Antibody mutations against a bacterial RNA-binding S4 domain-containing protein

The target is an RNA-binding S4 domain-containing protein from bacteria.

Target sequence: MEEIRITTEYIKLDALLKLCGVVITGGQAKAAIQDGHVQVNGELCTMRGRKIRAGDSVQVAGRGFKVEKCL

Starting antibody Fv, numbered sequentially along each chain: VH: QITLKESGPTLVKPTQTLTLTCTFSGFSLSTSAVEVSWIRQPPGKALEWLALIFLKIKKTNNPSLKSRLTVTKDTSKNQVVLTMTNMDPVDTATYYCARAFKGSTFDYWGQGTLVTVSS VL: DIQMTQSPSSLSTSVGDRVTITCRASQGIYKRLAWYQQKPGKAPKLLIYEASKLQSGVASRFSGSGSGTDFTFTISSLQPEDVATYFCQQTLDQLGTFGQGTKLEIK

In silico complex, binder last:
Amino acid sequence: MEEIRITTEYIKLDALLKLCGVVITGGQAKAAIQDGHVQVNGELCTMRGRKIRAGDSVQVAGRGFKVEKCL
Amino acid sequence: QITLKESGPTLVKPTQTLTLTCTFSGFSLSTSAVEVSWIRQPPGKALEWLALIFLKIKKTNNPSLKSRLTVTKDTSKNQVVLTMTNMDPVDTATYYCARAFKGSTFDYWGQGTLVTVSS
Amino acid sequence: DIQMTQSPSSLSTSVGDRVTITCRASQGIYKRLAWYQQKPGKAPKLLIYEASKLQSGVASRFSGSGSGTDFTFTISSLQPEDVATYFCQQTLDQLGTFGQGTKLEIK
């Protein structure tokens, strides 16, 4: 489980995938999410605009990310 | 109209390196966020997940296989390639490539290729 | 890692009968479970994803239920073409685990 730190209250799921380096473009992020490759807290999530906050876990293609807040 | 097809040798000697190619039709690896896995099935046994590739992510099965497996893709040829080193008779199996969909569930499979490892 | 235990290992029953196959995960997997059908010499065919969702083009006599660790696959009325081996797969971990399979035969 990799740790990803955010400086904001939340990050949108599509932006998180770009931040993590899973995708290069917003179009890739949209496709990955809408095609069902991404889980949030163990549930399949198809909403690219889903707000991800500190404490959330995101899984995509065998990589897990725990989101934490930079203080 | 989406199809996957495995290709490569069907007979390999112990210690040799196996290279299998999965070729996609009806779907482009260069323009799509496609997750592809390699899965094998020894005769009469359960399916075993070997490796996946998704965008920049590459994952291989646990420590016993990790050092032997490499998965790559060639988007210009619409292909995903599995390389498995140091083959052993216990690696005799039908090898499949499959496309993941909705929570890493496999909706399209190649027909499979039987690889026999024997001297 | 997550181990999947499938039961029974084989089952022989009559056309028209209700068939029930179970899968148990060694730890909670939410609803991250799929069911596949595999006929001899063929690749697996996806039937059910997310524990209970029917894949497009799959007959409605197939169904799935469960969450957490205990999952059930059902064929409401067995047809001759349903003779196959059935597998579950946990889909929470991408390096996931398949059940050992249930071989279904007709008496």

All structures and changes in binding here come from prediction, not measurement.

Problem 1. Would heavy-chain A33S and K102H with light-chain L92N strengthen the starting design's predicted grip?

Solution. No, the predicted grip weakens, so the start remains the baseline. Originally, heavy-chain Ala33 rests against target Ala31, heavy-chain Lys102 grazes target Gly36 and Leu44, and the light-chain Leu92 backbone hydrogen-bonds to target Gln59. The variant cannot be placed reliably, leaving the cause open.

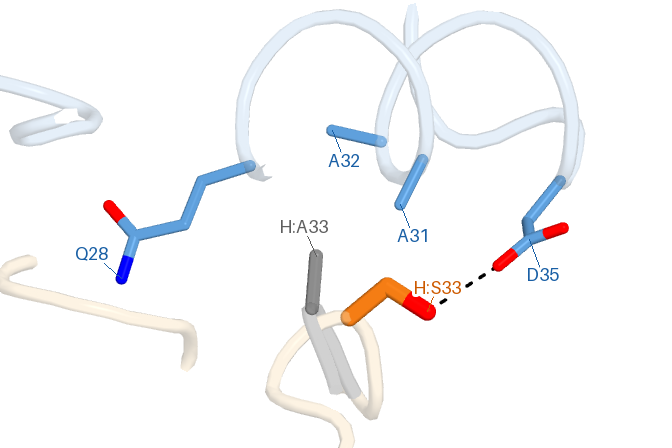
Heavy-chain A33S, with the old side chain gray and the new one orange, beside target Ala31 and Asp35 in blue. Only one of the repeated predictions is pictured each time, with dashes for its possible hydrogen bonds; a bond that most other predictions lack is treated as absent in the text.

Problem 2. Relative to the baseline, is light-chain E50I predicted to bind more tightly or more loosely?

Solution. Neither; predicted affinity is about the same, and Glu50 stays. Both side chains at this CDR-L2 position lie against target Leu44, suggesting that the contact needs no charge.

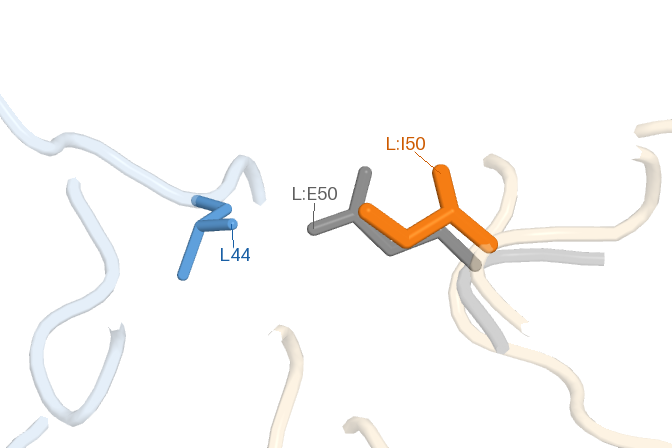
Light-chain E50I beside target Leu44.

Problem 3. Is modelled binding worse or better with heavy-chain A33T and L52V plus light-chain Y30K?

Solution. Far better in the model, and this becomes the baseline. In CDR-L1, Lys30 keeps tyrosine's contact with target Gly42 and adds a hydrogen bond to the target's Asn41 backbone, a natural role for a flexible amine. Heavy-chain Thr33 still meets target Ala31 but loses the backbone bond to His37, while heavy-chain Val52 retains target Ala61. The new bond may help, though no mutation is tested alone.

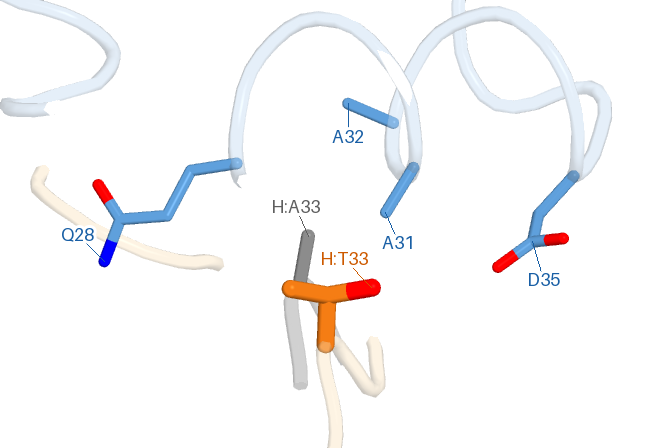
Heavy-chain A33T near target Gln28 and Ala31.

Problem 4. True or false: with heavy-chain K102T and light-chain D93T, predicted binding falls below the baseline.

Solution. True, it is predicted to bind far less well. The long Lys102 in CDR-H3 reaches target Leu44, while Asp93 in CDR-L3 only brushes target Gln59. Threonine may be too short to replace lysine, but the paired mutations and an uncertain structure prevent a firm explanation.

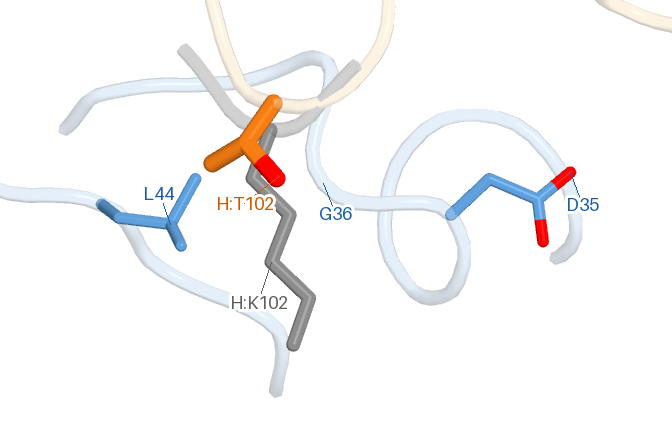
Heavy-chain K102T near target Asp35, Gly36 and Leu44.

Problem 5. Would light-chain L92Q strengthen the modelled grip?

Solution. No, the modelled grip weakens greatly. Leu92 in CDR-L3 lies against target Gly42 and bonds through its backbone to target Gln59. Glutamine yields no dependable placement. A nonpolar side chain probably suits this spot, since burying an amide costs it favorable contact with water.

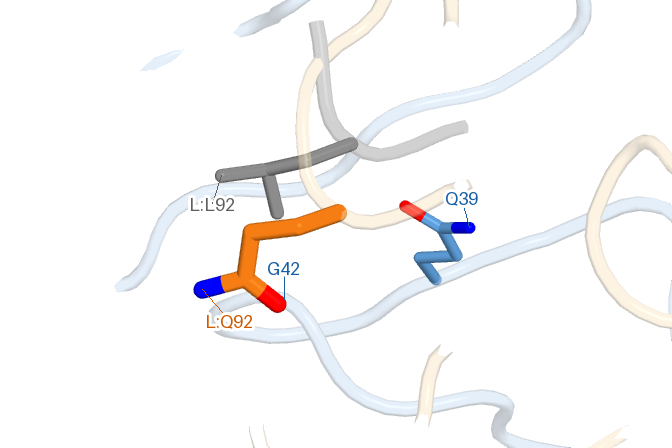
Light-chain L92Q beside target Gln39 and Gly42.

Problem 6. Against the baseline, do heavy-chain V52L, L55W and I57D make a tighter or a looser predicted binder?

Solution. Far looser, by prediction. In CDR-H2, Trp55 replaces a marginal leucine, bonding to the target's Val22 backbone and covering its Ala32, His37, Val60 and Ala61. However, the antibody shifts, its Leu52 loses target Ala61, and its Asp57 gives up isoleucine's hold on target Val22, Val60, Ala61 and Arg63. Added bulk and a charge on a largely nonpolar patch may both contribute.

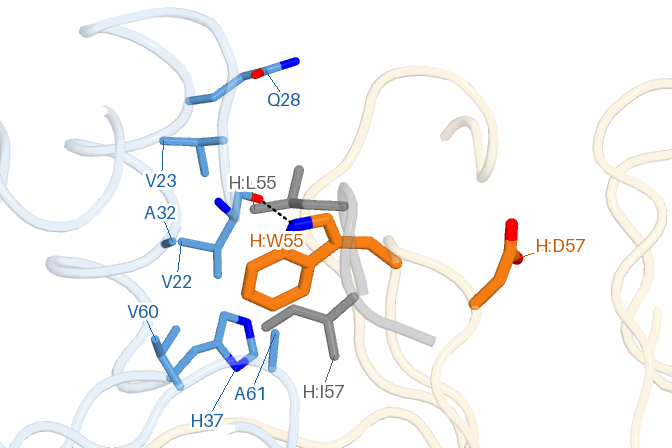
Heavy-chain L55W and I57D with target Val22, His37, Val60 and Ala61.

Problem 7. Is computed binding worse or better with light-chain Q94H and L95P?

Solution. Computed binding is better, and both join the baseline. In CDR-L3, His94 settles against target Gly62, which glutamine only skims. Pro95, like leucine, makes no lasting contact but may stiffen the loop. Target Gln39 also gains hydrogen bonds from light-chain Arg32 and the light-chain Leu92 backbone, which leaves target Gln59. Either mutation could be responsible.

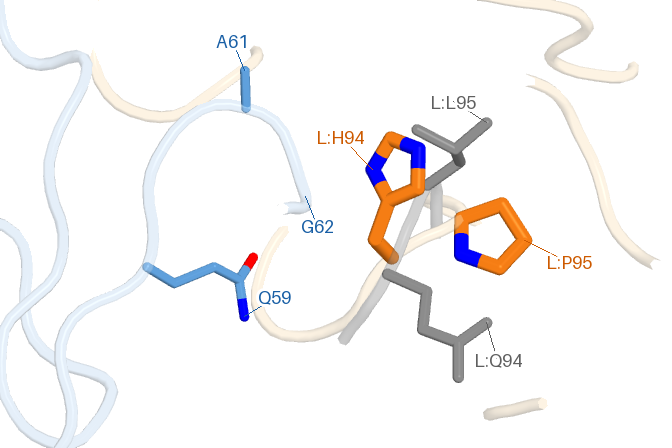
Light-chain Q94H and L95P near target Gln59 and Gly62.

Problem 8. True or false: with light-chain K30V, R32P and L92W, the antibody is no longer expected to bind as well as the baseline.

Solution. True, weaker binding is expected. Light-chain Val30 loses lysine's bond to the target's Asn41 backbone and its salt bridge with target Glu43, while light-chain Pro32 loses the bond to target Gln39. Light-chain Trp92 covers target Asn41 and Gly42, but this and new bonds elsewhere apparently cannot replace the CDR-L1 donors.

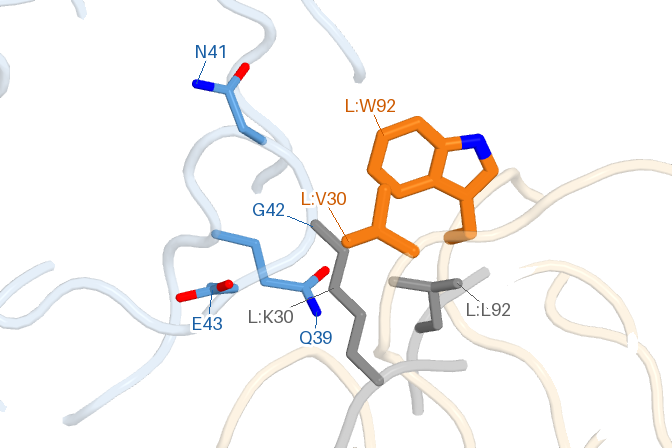
Light-chain L92W and K30V with target Gln39, Asn41, Gly42 and Glu43.

Problem 9. Would heavy-chain K56S strengthen the predicted grip?

Solution. No, predicted binding stays roughly where it is, and Lys56 remains. This CDR-H2 lysine leans on target Val22 and Ile24, whereas serine hydrogen-bonds to the target's Gly21 backbone, seemingly an even trade.

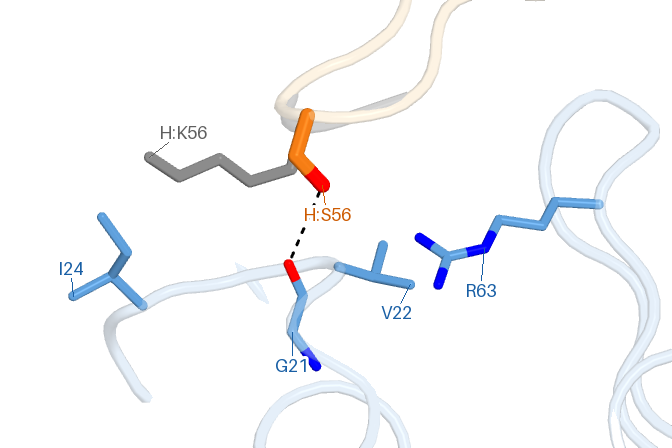
Heavy-chain K56S near target Gly21, Val22 and Ile24.

Problem 10. Relative to the baseline, is light-chain T91L a tighter or a looser binder in the model?

Solution. Tighter in the model, so it is carried forward. Local contacts do not explain this: in CDR-L3, threonine's backbone bonds to target Gln39, which leucine hardly reaches. The benefit may be indirect, as heavy-chain Ser104 gains a backbone bond with target Gly36 and light-chain Arg32 meets target Gly42, although the salt bridge to target Glu43 disappears.

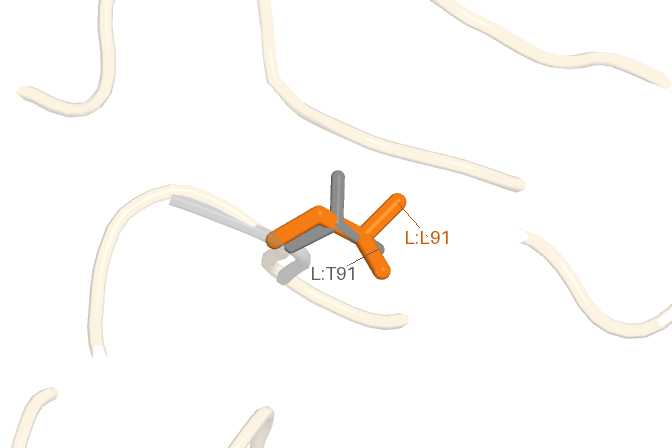
Light-chain T91L, with no target residue close enough to draw.

Problem 11. Is predicted binding worse or better with light-chain R32Q?

Solution. It is predicted to be worse. Arginine's hydrogen bond to target Gln39 gives way to one from glutamine to the target's Gly42 backbone, and heavy-chain Ser104 loses its bond with target Gly36. Arginine's reach or charge may help seat both chains.

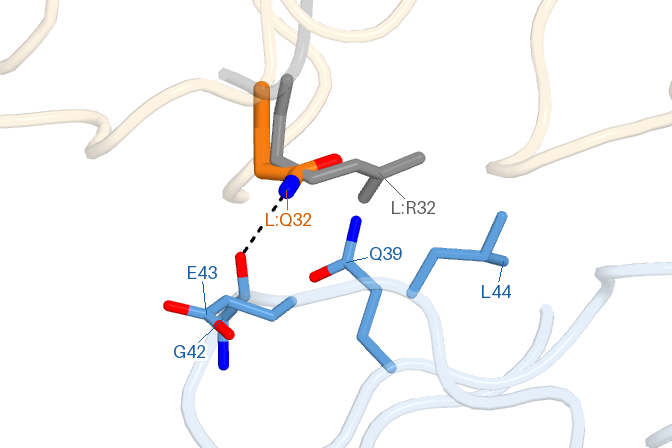
Light-chain R32Q beside target Gln39 and Gly42.

Problem 12. True or false: heavy-chain T33G, V52N and G103A leave computed binding short of the baseline.

Solution. True, computed binding is far weaker. Heavy-chain Gly33 and Asn52 exchange packing on target Gln28, Ala31 and Ala61 for hydrogen bonds to its His37 and Ala61. Heavy-chain Ala103 loses the backbone bond with target Gly36, perhaps because CDR-H3 needs glycine's flexibility. Heavy-chain Glu35 also loses its bond to target His37. This round cannot apportion the damage.

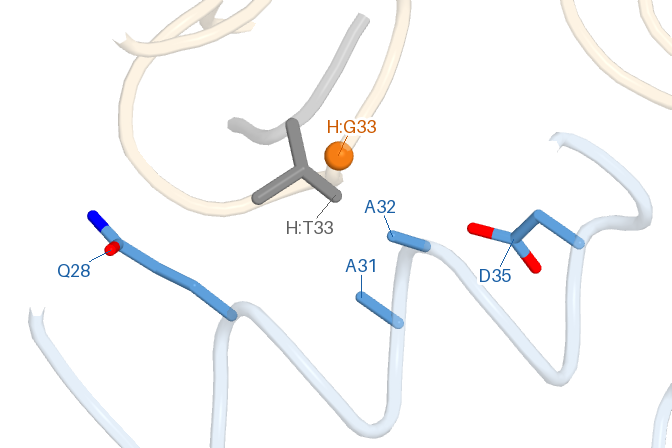
Heavy-chain T33G near target Gln28 and Ala31.

Problem 13. Would heavy-chain K56N tighten the modelled grip?

Solution. No, modelled binding is about level, and the baseline stands. Like serine, asparagine swaps contact with target Ile24 for a bond to the target's Gly21 backbone, suggesting tolerance for neutral polar residues here.

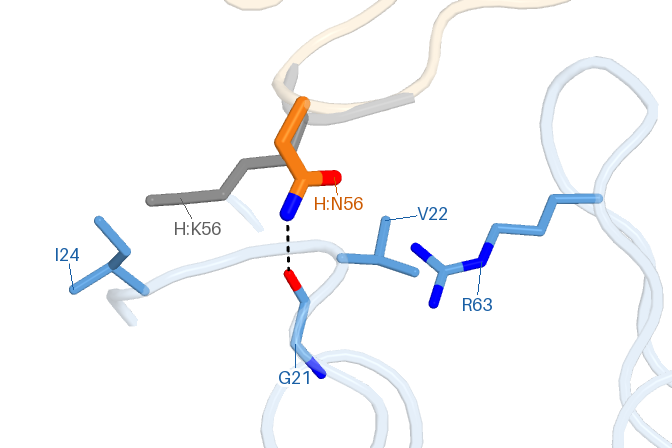
Heavy-chain K56N near target Gly21 and Ile24.

Problem 14. Compared with the baseline, is predicted binding tighter or looser with heavy-chain K59Q and A100N?

Solution. Much looser, by prediction. Glutamine in CDR-H2 loses lysine's close fit against target Gly62. Heavy-chain residue 100 scarcely meets target His37 in either form, yet neighboring CDR-H3 residues lose their backbone bonds with target Asp35 and Gly36. The larger asparagine may distort that loop, though its effect is not isolated.

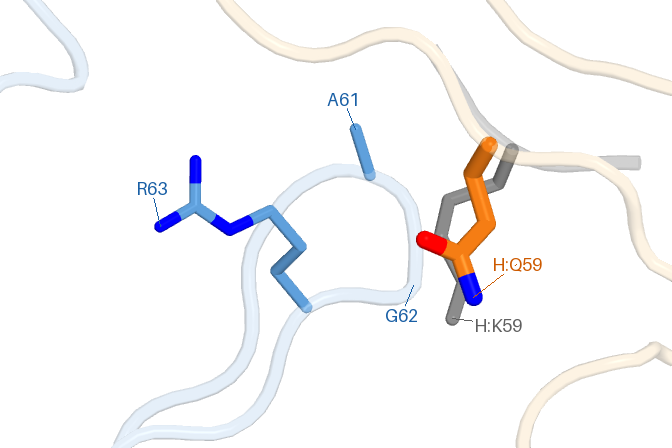
Heavy-chain K59Q beside target Ala61, Gly62 and Arg63.

Problem 15. Is binding expected to be worse or better with heavy-chain F54Y and F101V?

Solution. Worse binding is expected. Heavy-chain Tyr54 preserves phenylalanine's contacts with target Ala32, His37, Val60 and Ala61. In CDR-H3, the smaller Val101 largely withdraws from target Asp35, and Ser104 loses its bond with target Gly36. That points toward F101V without clearing tyrosine's added hydroxyl.

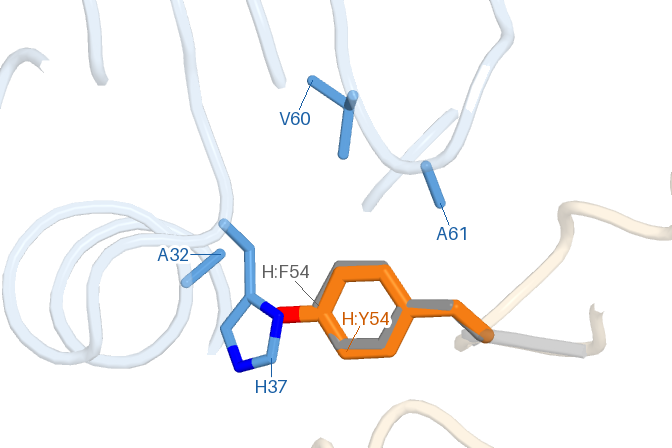
Heavy-chain F54Y among target Ala32, His37, Val60 and Ala61.

Problem 16. True or false: with heavy-chain F54M, predicted binding drops below the baseline.

Solution. True, and the predicted drop is large. Methionine keeps target His37 and Ala61 but loses target Ala32 and Val60, while heavy-chain Lys102 and Ser104 lose their backbone bonds to the target. A broad, rigid ring probably fills this patch better than a flexible chain.

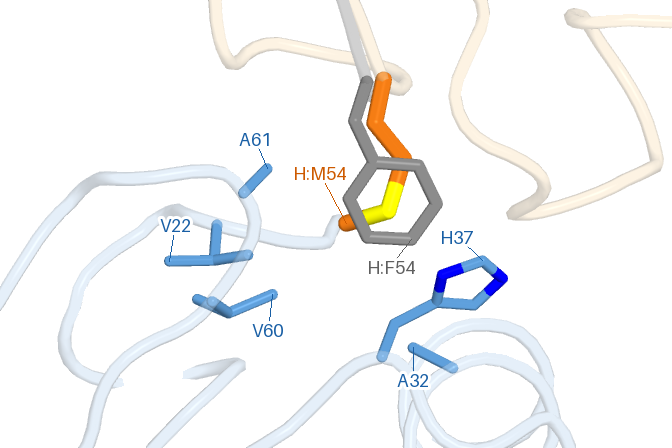
Heavy-chain F54M among target Ala32, His37, Val60 and Ala61.

Problem 17. Would heavy-chain K56D, I57D and F101Y strengthen the computed grip?

Solution. No, the computed grip is far weaker. In the baseline, these positions meet target Ile24, the patch around target Val60, and target Asp35, respectively. The variant has no trustworthy bound structure. I57D also appears in round 6, suggesting, without isolating it, that a carboxylate suits that patch poorly.

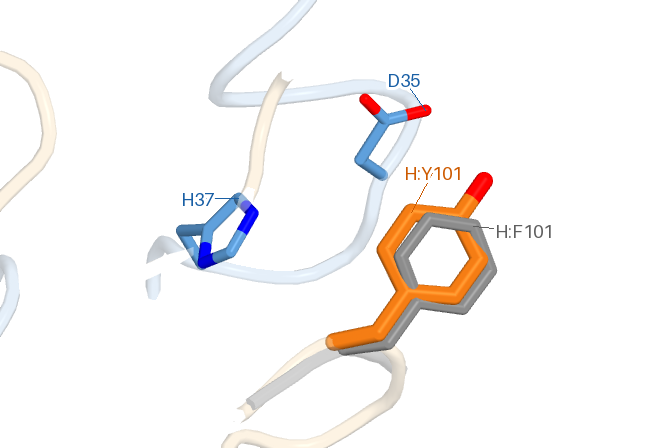
Heavy-chain F101Y, overlaid on the earlier design's pose, near target Asp35 and His37.

The best variant overall comes from round 10 and is predicted to bind far better than the start, with a confidently modelled interface. It carries heavy-chain A33T and L52V and light-chain Y30K, T91L, Q94H and L95P.

Final sequence: VH: QITLKESGPTLVKPTQTLTLTCTFSGFSLSTSTVEVSWIRQPPGKALEWLAVIFLKIKKTNNPSLKSRLTVTKDTSKNQVVLTMTNMDPVDTATYYCARAFKGSTFDYWGQGTLVTVSS VL: DIQMTQSPSSLSTSVGDRVTITCRASQGIKKRLAWYQQKPGKAPKLLIYEASKLQSGVASRFSGSGSGTDFTFTISSLQPEDVATYFCQQLLDHPGTFGQGTKLEIK

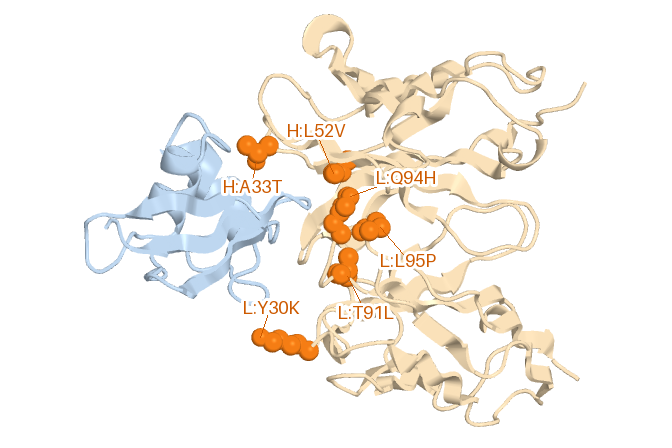
The final complex, with the target pale blue, the antibody pale orange and side chains that differ from the start as orange spheres.

On the heavy chain, the predictions favor aromatic Phe54 flanked by nonpolar Val52 and Ile57 over the target's Val60 and Ala61 patch, with Lys59 against target Gly62. They also favor Thr33 against the target's helix, Glu35 bonded to target His37, and a CDR-H3 that keeps small Ala100 and Gly103 beside Phe101 and Lys102, its backbone pairing with target Asp35 and Gly36.

On the light chain, they favor long hydrogen-bond donors, Lys30 and Arg32, toward target Asn41 and Gln39, leucines at 91 and 92, and His94 on target Gly62 with Pro95 beside it. Light-chain position 50 accepts glutamate or isoleucine, and heavy-chain position 56 accepts lysine, serine or asparagine. The predictions argue against losing the ring at heavy-chain 54 or placing glutamine at light-chain 32 or 92 and, less certainly, against aspartate at heavy-chain 57 or mutations that disturb CDR-H3.